# Designing a minibinder against an Enterococcaceae MarR-type protein

The target is an HTH marR-type domain-containing protein from Enterococcaceae, possibly one domain of it: MVSEQEIVERLFEVYKLNRRYAEQKYGRFMPGRGQFNCLLVLDEKGTLTQKDLAAYLAIRSTSTGELLKKLAEKGLIKKEVDPKDKRSHLISLTEAGKEEAQRMKEKRSKAHQEMLTYLTAEEKQAFGQALAKIEQFYLEKEADVD

The starting binder has 75 residues in three helices: SNKEELKNIKSIFESQLKIVKSLKPSKDTDETISMIEEALKYLASVEVDDHEGIDILEDTIKLYEIDIAMIKYKQ

Co-folded model of the target and the binder:
């Protein structure tokens, strides 16, 4: 019988191994991590102000400007003056940006399928349910602090 | 300033390296030392106007703090 301590320790070990696998495949200090995340947020949320985009990416305002310059140079985003506030810009994906975001989503989905290769369908379902219960525990703890 | 941030990041990695080297040697400590040394090498290539590089390094500090904490917990 697997102990509770072993379950928790294995969860953290799996997290560490997953991180190292991604680093080996994509590089430990991969430039463009921010570019990838930016395209996915814009694909999900649509057009955003530069301020809102920086907040979603959880990065500094100066980093956002540099990131957007690089993406615009690649033709992946467009910047337009916000008609409601001329000091602000609206950021959206170009058609090329939408295609790149889709390619990245497919690559991510394939990586998730690979990660779960050794699990049966029953094991995937049970694991997902167990994780959801643990997540609910922590979400309830956050609500209690309020 | 970015120059101060890079100096601070370097100091933090050097402190992490010192801590890991003081722990009981293991496969985990050897790997963590190698990763911190690689981060210091990458840091040397990051320019003051490379905001993405600085963000990557700050995230890396947090990841290595977790790794170090896990090594300490197992010992």

The target site is rich in basic residues, including K16, R19, R20, R28, R33 and R60, with aromatic surfaces at F12, Y15 and the loop residue F29. The binder meets it mainly through helices 2 and 3. All structures and binding effects here come from computation, and none was measured in a laboratory. Each variant is built on and compared with the current lead, initially the starting design.

## Helix 2 and the target's F29 loop

E31M+E38P replaces two glutamates on binder helix 2. E31 forms a salt bridge with target R20, while E38 pairs with target R28 and lies against F29. The calculation disfavors the variant and finds no reliable pose. Losing acids beside arginines probably hurts, and proline may also disrupt the helix.

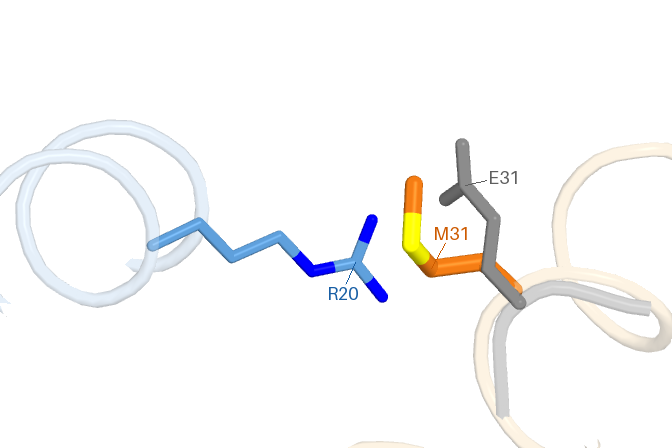
E31M near target R20, overlaid on the earlier pose, with the old side chain gray, the new one orange and target residues blue. Only one of the repeated predictions is pictured each time, with dashes for its possible hydrogen bonds; the text goes by what most predictions agree on, which may be fewer bonds.

A39L+Y42L changes two helix 2 residues that both rest on target F29. It is predicted to impair binding, and its placement is uncertain. Leucine may crowd the space alanine occupies, or substitute poorly for the tyrosine ring.

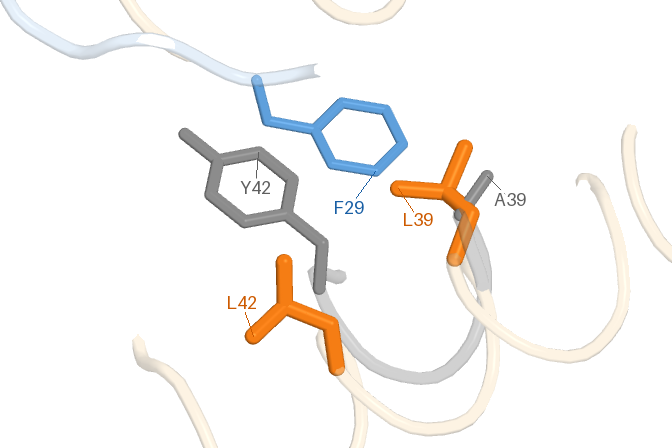
Y42L and A39L around target F29, overlaid on the earlier pose.

## The start of helix 3 and its surroundings

D50L+T60G replaces a loop aspartate close to the like-charged target E66 and a helix 3 threonine that grazes target F29. The pair is strongly disfavored by the calculation, with no dependable pose. Glycine may weaken the helix enough to outweigh any relief of repulsion, though the leucine could also be responsible.

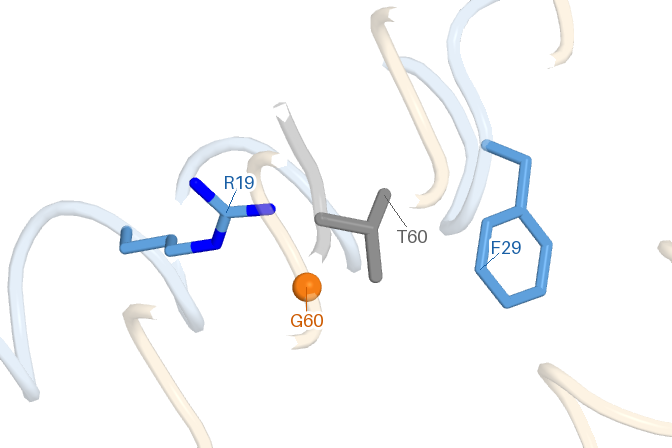
T60G with target R19 and F29.

In M35S+E52K+L63I, the original M35 lies against target R20 and L63 against target R19. E52, early in helix 3, hydrogen bonds to the backbone of target G32 and R33 and pairs with target K70. The combination is predicted to be harmful, and no trustworthy pose emerges. Reversing a charge beside a basic surface is a plausible cause, but it is not tested alone.

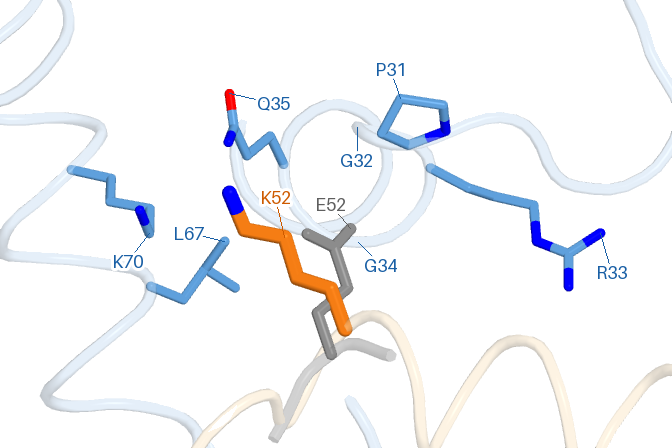
E52K with target P31 through Q35, L67 and K70.

H51N+M70I alters both ends of helix 3, where H51 touches target T62, S63 and E66, and M70 touches target F12. It is predicted to improve binding and becomes the current lead. N51 hydrogen bonds to target R60 and E66, with a backbone hydrogen bond to R60 as well. I70 keeps the contact with target F12, while binder E38 loses its packing on target R28 and F29. The new polar network seems the likeliest gain, although isoleucine may contribute.

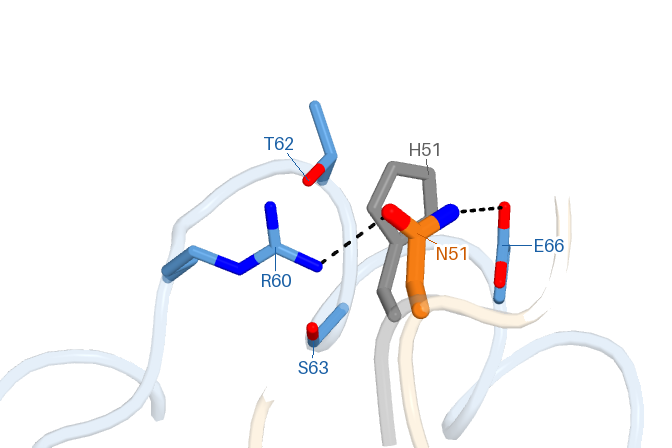
H51N among target R60, T62, S63 and E66.

E5A+Y73A shortens E5 on helix 1, which pairs with target R60, and Y73 on helix 3, which now leans on target F12. The calculation disfavors it. Neither alanine keeps a steady contact, suggesting that at least one of these outlying interactions matters.

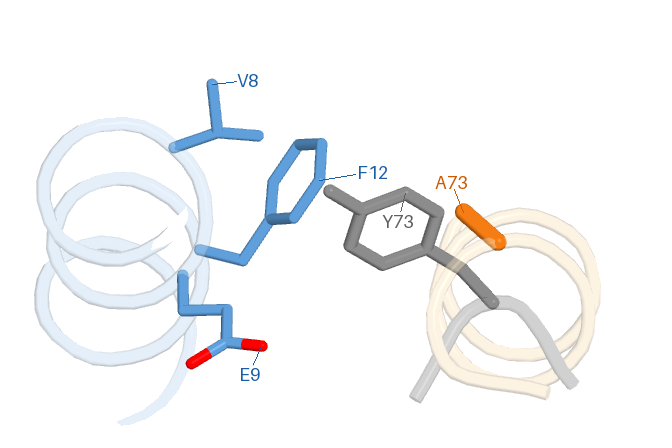
Y73A with target V8, E9 and F12.

E5K+E31W+N51Y changes three polar residues: E5 pairs with target R60, E31 with target K16 and R20, and N51 bonds to target R60 and E66. Binding is predicted to suffer. K5 puts a positive charge near target R60, while W31 and Y51 merely rest on target R20 and S63, respectively. Binder D55 also loses its bonds to target R60 and S63. The bulky rings apparently cannot make up for the lost polar partners.

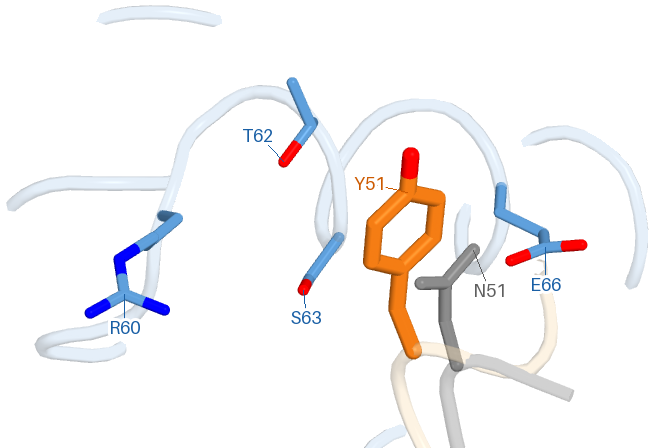
N51Y beside target R60, T62, S63 and E66.

## The central arginines

M35D+T60H acts on M35, currently against target R28, and T60, which only brushes target F29. The calculation favors it, and both replacements are carried forward. D35 forms salt bridges with target R19, R20 and R28, although binder E38 loses its own bridge to R28. H60 lies against target R28 and F29 and hydrogen bonds to the R28 backbone. An acid suits this arginine cluster and histidine reaches farther than threonine, so either or both may help.

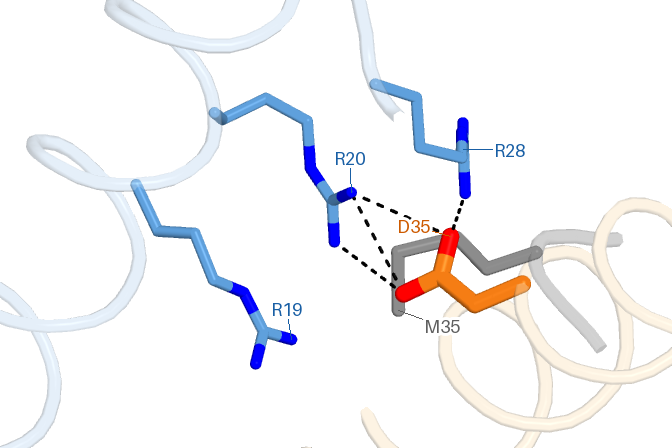
M35D with target R19, R20 and R28.

D28W+A39F puts large rings on helix 2. D28 pairs with target K16 while sitting near the like-charged E13, and A39 touches target F29. The variant is predicted to be very harmful and cannot be placed reliably. The lost salt bridge may matter, as may crowding at position 39, which would also fit the earlier leucine result.

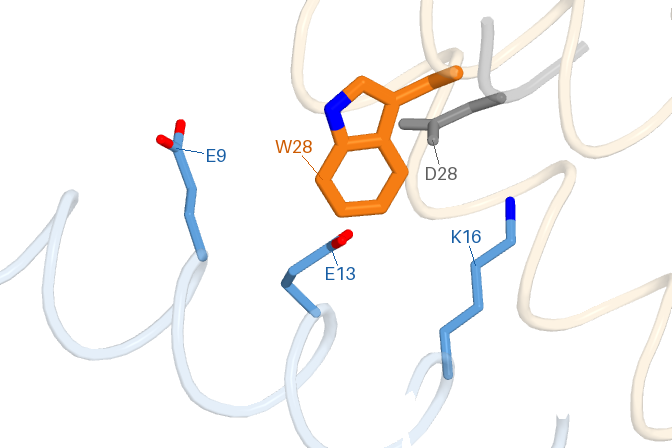
D28W near target E9, E13 and K16.

E58L+L63Y changes helix 3, where E58 hardly reaches target R60 and L63 rests on target R19. It is predicted to be helpful and becomes the current lead. L58 lies against target R60, and Y63 keeps the R19 contact while hydrogen bonding to target R33. Binder D35 loses its bridge to target R19, and N51 its packing on target R60. Arginine offers a carbon stem and a flat head as well as a charge, so better packing against it may explain the gain.

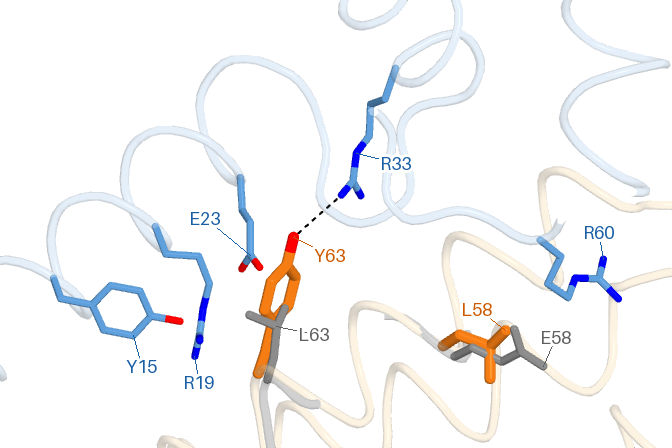
L63Y and E58L with target Y15, R19, E23, R33 and R60.

## Along the face of helix 3

A39E+L58F+K74A affects the contacts of A39 with target F29 and L58 with target R60, plus the salt bridge from K74 to target E13. The calculation disfavors it. E39 still touches target F29, but F58 and A74 have no steady partners, and Y63 loses its bond to target R33. These losses, or a charge against an aromatic face, could account for the result.

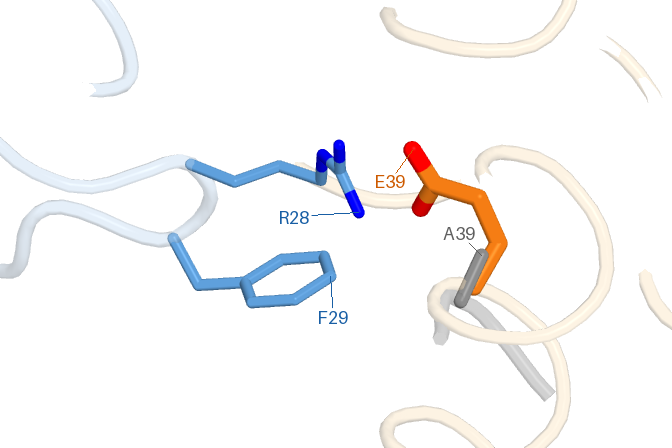
A39E beside target R28 and F29.

K10R+D59E makes two conservative replacements. K10 on helix 1 has no steady target contact, and D59 pairs with target R33. The variant is predicted to be harmless but no real help, so the current lead stays. R10 remains unengaged and E59 makes the same salt bridge, consistent with little change.

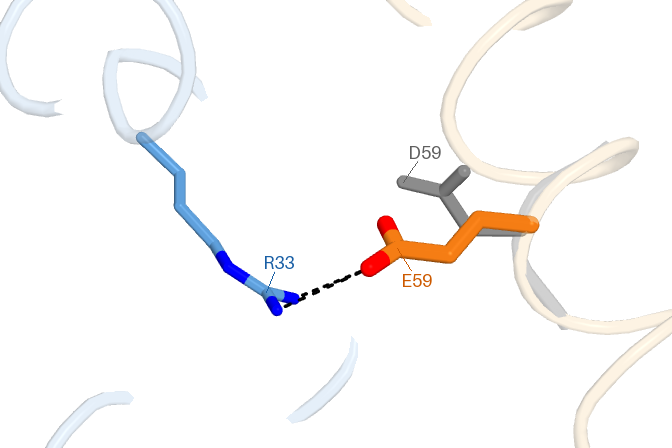
D59E with target R33.

K10R+D59E+I71A repeats that pair and trims I71, a helix 3 residue with no steady target contact. It is predicted to improve binding, and all three replacements enter the current lead. E59 keeps its bridge, and neither R10 nor A71 engages the target, but binder E38 now touches target R28 and I70 reaches target K16. Comparison with the previous variant points to I71A, at least in this background. Its effect is presumably indirect, perhaps through how the helix settles.

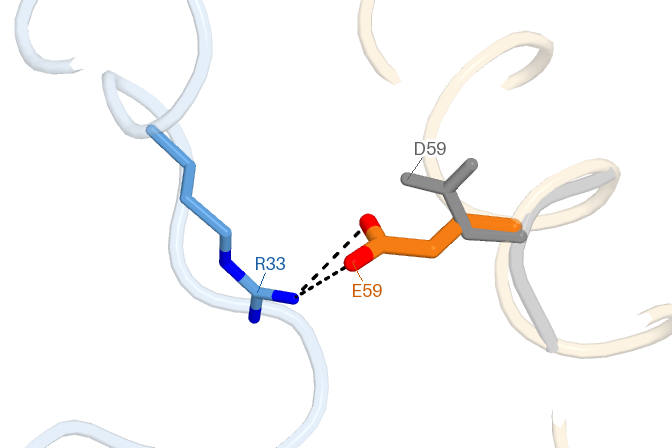
D59E opposite target R33.

H60K+A71I restores that isoleucine in place of the noncontacting alanine and replaces the histidine lying against target R28 and F29. It is predicted to impair binding. K60 retains the bond to the target R28 backbone and the F29 contact, and gains a salt bridge to target E23. However, its packing on R28 is gone, as is that of binder I70 on target K16. Undoing I71A may be enough to explain this, so lysine cannot be judged separately.

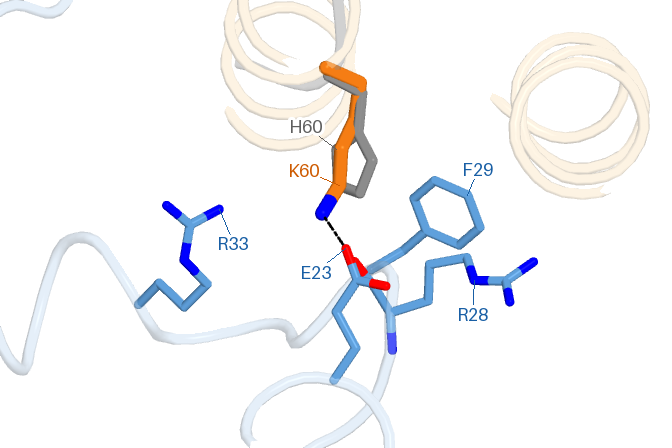
H60K among target E23, R28, F29 and R33.

## The flanks and the aromatic contacts

D28Q+Y42L replaces the helix 2 acid paired with target K16 and the ring resting on target F29. The calculation strongly disfavors it. Q28 still touches and hydrogen bonds to K16, and L42 still meets F29. Yet binder H60 loses its hold on target R28, and E52 its packing on target P31. Both variants containing Y42L fare poorly, suggesting that tyrosine helps seat this loop, though neither isolates it.

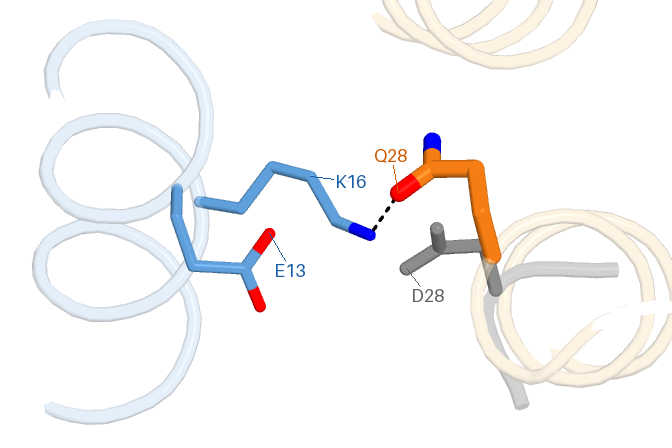
D28Q with target E13 and K16.

E31D+D55L shortens E31, now only skimming target K16 and R20, and replaces D55, which touches target I59, pairs with R60 and hydrogen bonds to S63. The predicted effect is harmful. D31 stays marginal and L55 keeps only the I59 contact. Binder I54 and L58 also leave target R60, although E5 gains a bridge to it. Aspartate at 55 probably holds that arginine where its neighbors can pack against it.

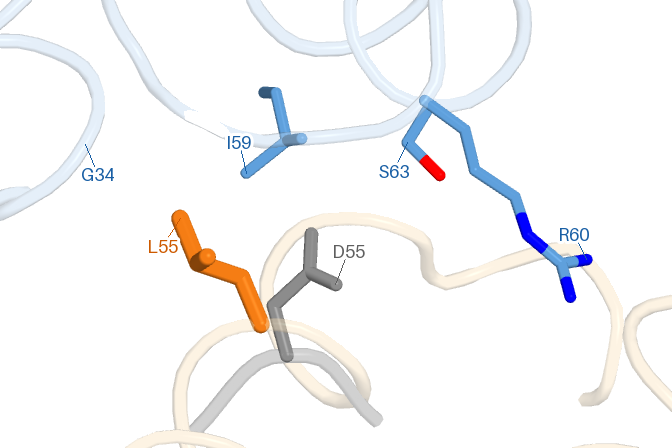
D55L with target G34, I59, R60 and S63.

L58I+I70D changes the leucine against target R60 and the isoleucine against target F12 and K16. It is disfavored by the calculation. I58 scarcely reaches R60. D70 still touches F12 and forms a salt bridge with K16, while binder Y73 loses contact with target F12 and I66 gains it. The added charge pair seems not to repay the lost hydrophobic packing.

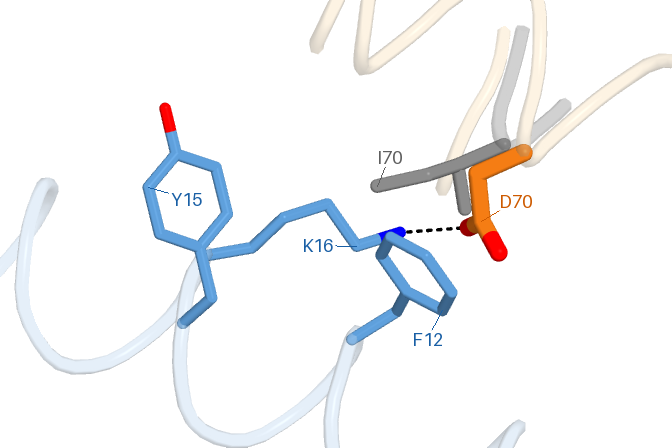
I70D beside target F12, Y15 and K16.

E31Q+I54W neutralizes the glutamate skimming target K16 and R20 and enlarges I54, which lies against target R60. Binding is predicted to be impaired. Q31 rests on R20 and W54 on R60, but binder N2 loses its hydrogen bond to target R60 and E38 its contact with target R28. Tryptophan may disturb the arrangement around R60. With gains elsewhere, including a bridge from binder E52 to target K70, the contacts give no clear explanation.

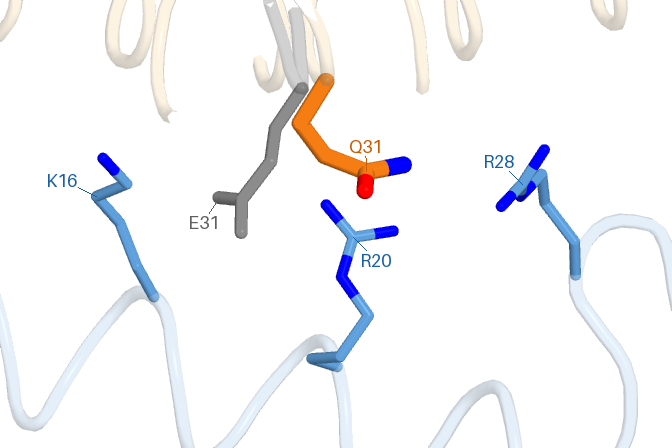
E31Q near target K16, R20 and R28.

H60N+Y63F+I70M spans helix 3, where H60 engages target R28 and F29, Y63 touches target R19, and I70 touches target F12 and K16. It is predicted to impair binding severely. N60 only grazes the loop, F63 lies against target Y15 and R19, and M70 keeps only target F12, which binder Y73 no longer touches. Losing the histidine's grip is a likely cause, though the other replacements may share the blame.

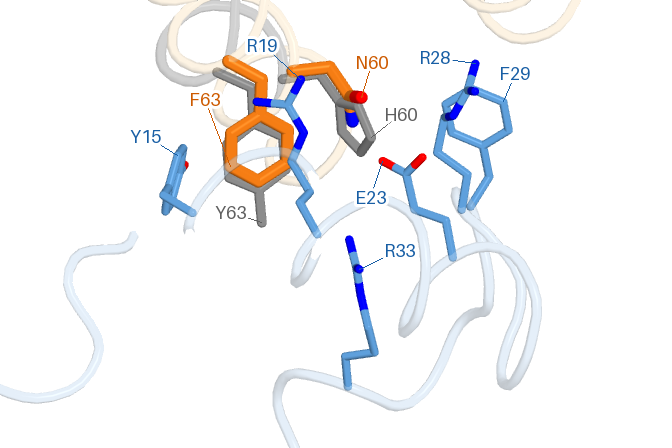
H60N and Y63F with target Y15, R19, E23, R28, F29 and R33.

## The whole interface

The best design carries K10R+M35D+H51N+E58L+D59E+T60H+L63Y+M70I+I71A. The calculation favors it strongly over the start and models its interface with confidence.

Its sequence is: SNKEELKNIRSIFESQLKIVKSLKPSKDTDETISDIEEALKYLASVEVDDNEGIDILLEHIKYYEIDIAIAKYKQ

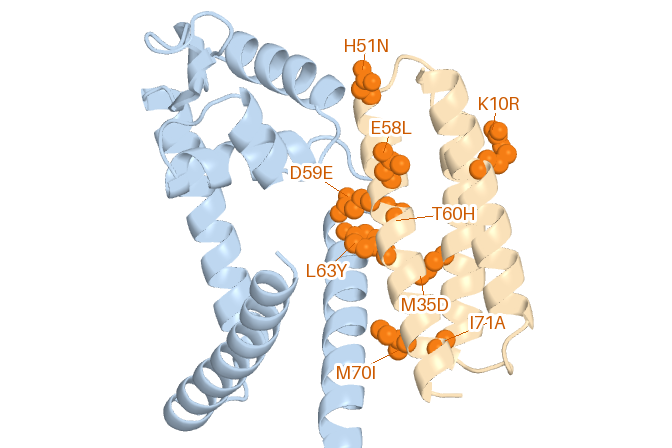
The final complex, with the target pale blue, the binder pale orange and side chains that differ from the start as orange spheres.

The predictions favor acids facing the target's basic residues: binder D28 at K16, D35 at R20 and R28, D55 at R60, either aspartate or glutamate at 59 facing R33, and D67 at R19. Binder K74 supplies the opposite charge for target E13. Around target R60, they favor hydrogen bonds from binder N51 alongside aliphatic packing from I54 and L58.

At the target's F29 loop, the preferred binder residues are a small A39, an aromatic Y42 and an H60 that both packs and bonds to the backbone. Farther along, binder Y63 covers target R19, and I70 and Y73 cover target F12, with a small alanine at 71.

Most replacements are tested in groups, so individual warnings are tentative. Still, the predictions argue against proline or glycine within the contacting helices, added bulk at 39, large rings at 51, 54 or 58, and removing or reversing well-paired acids. They also caution against gaining a salt bridge at the expense of existing packing.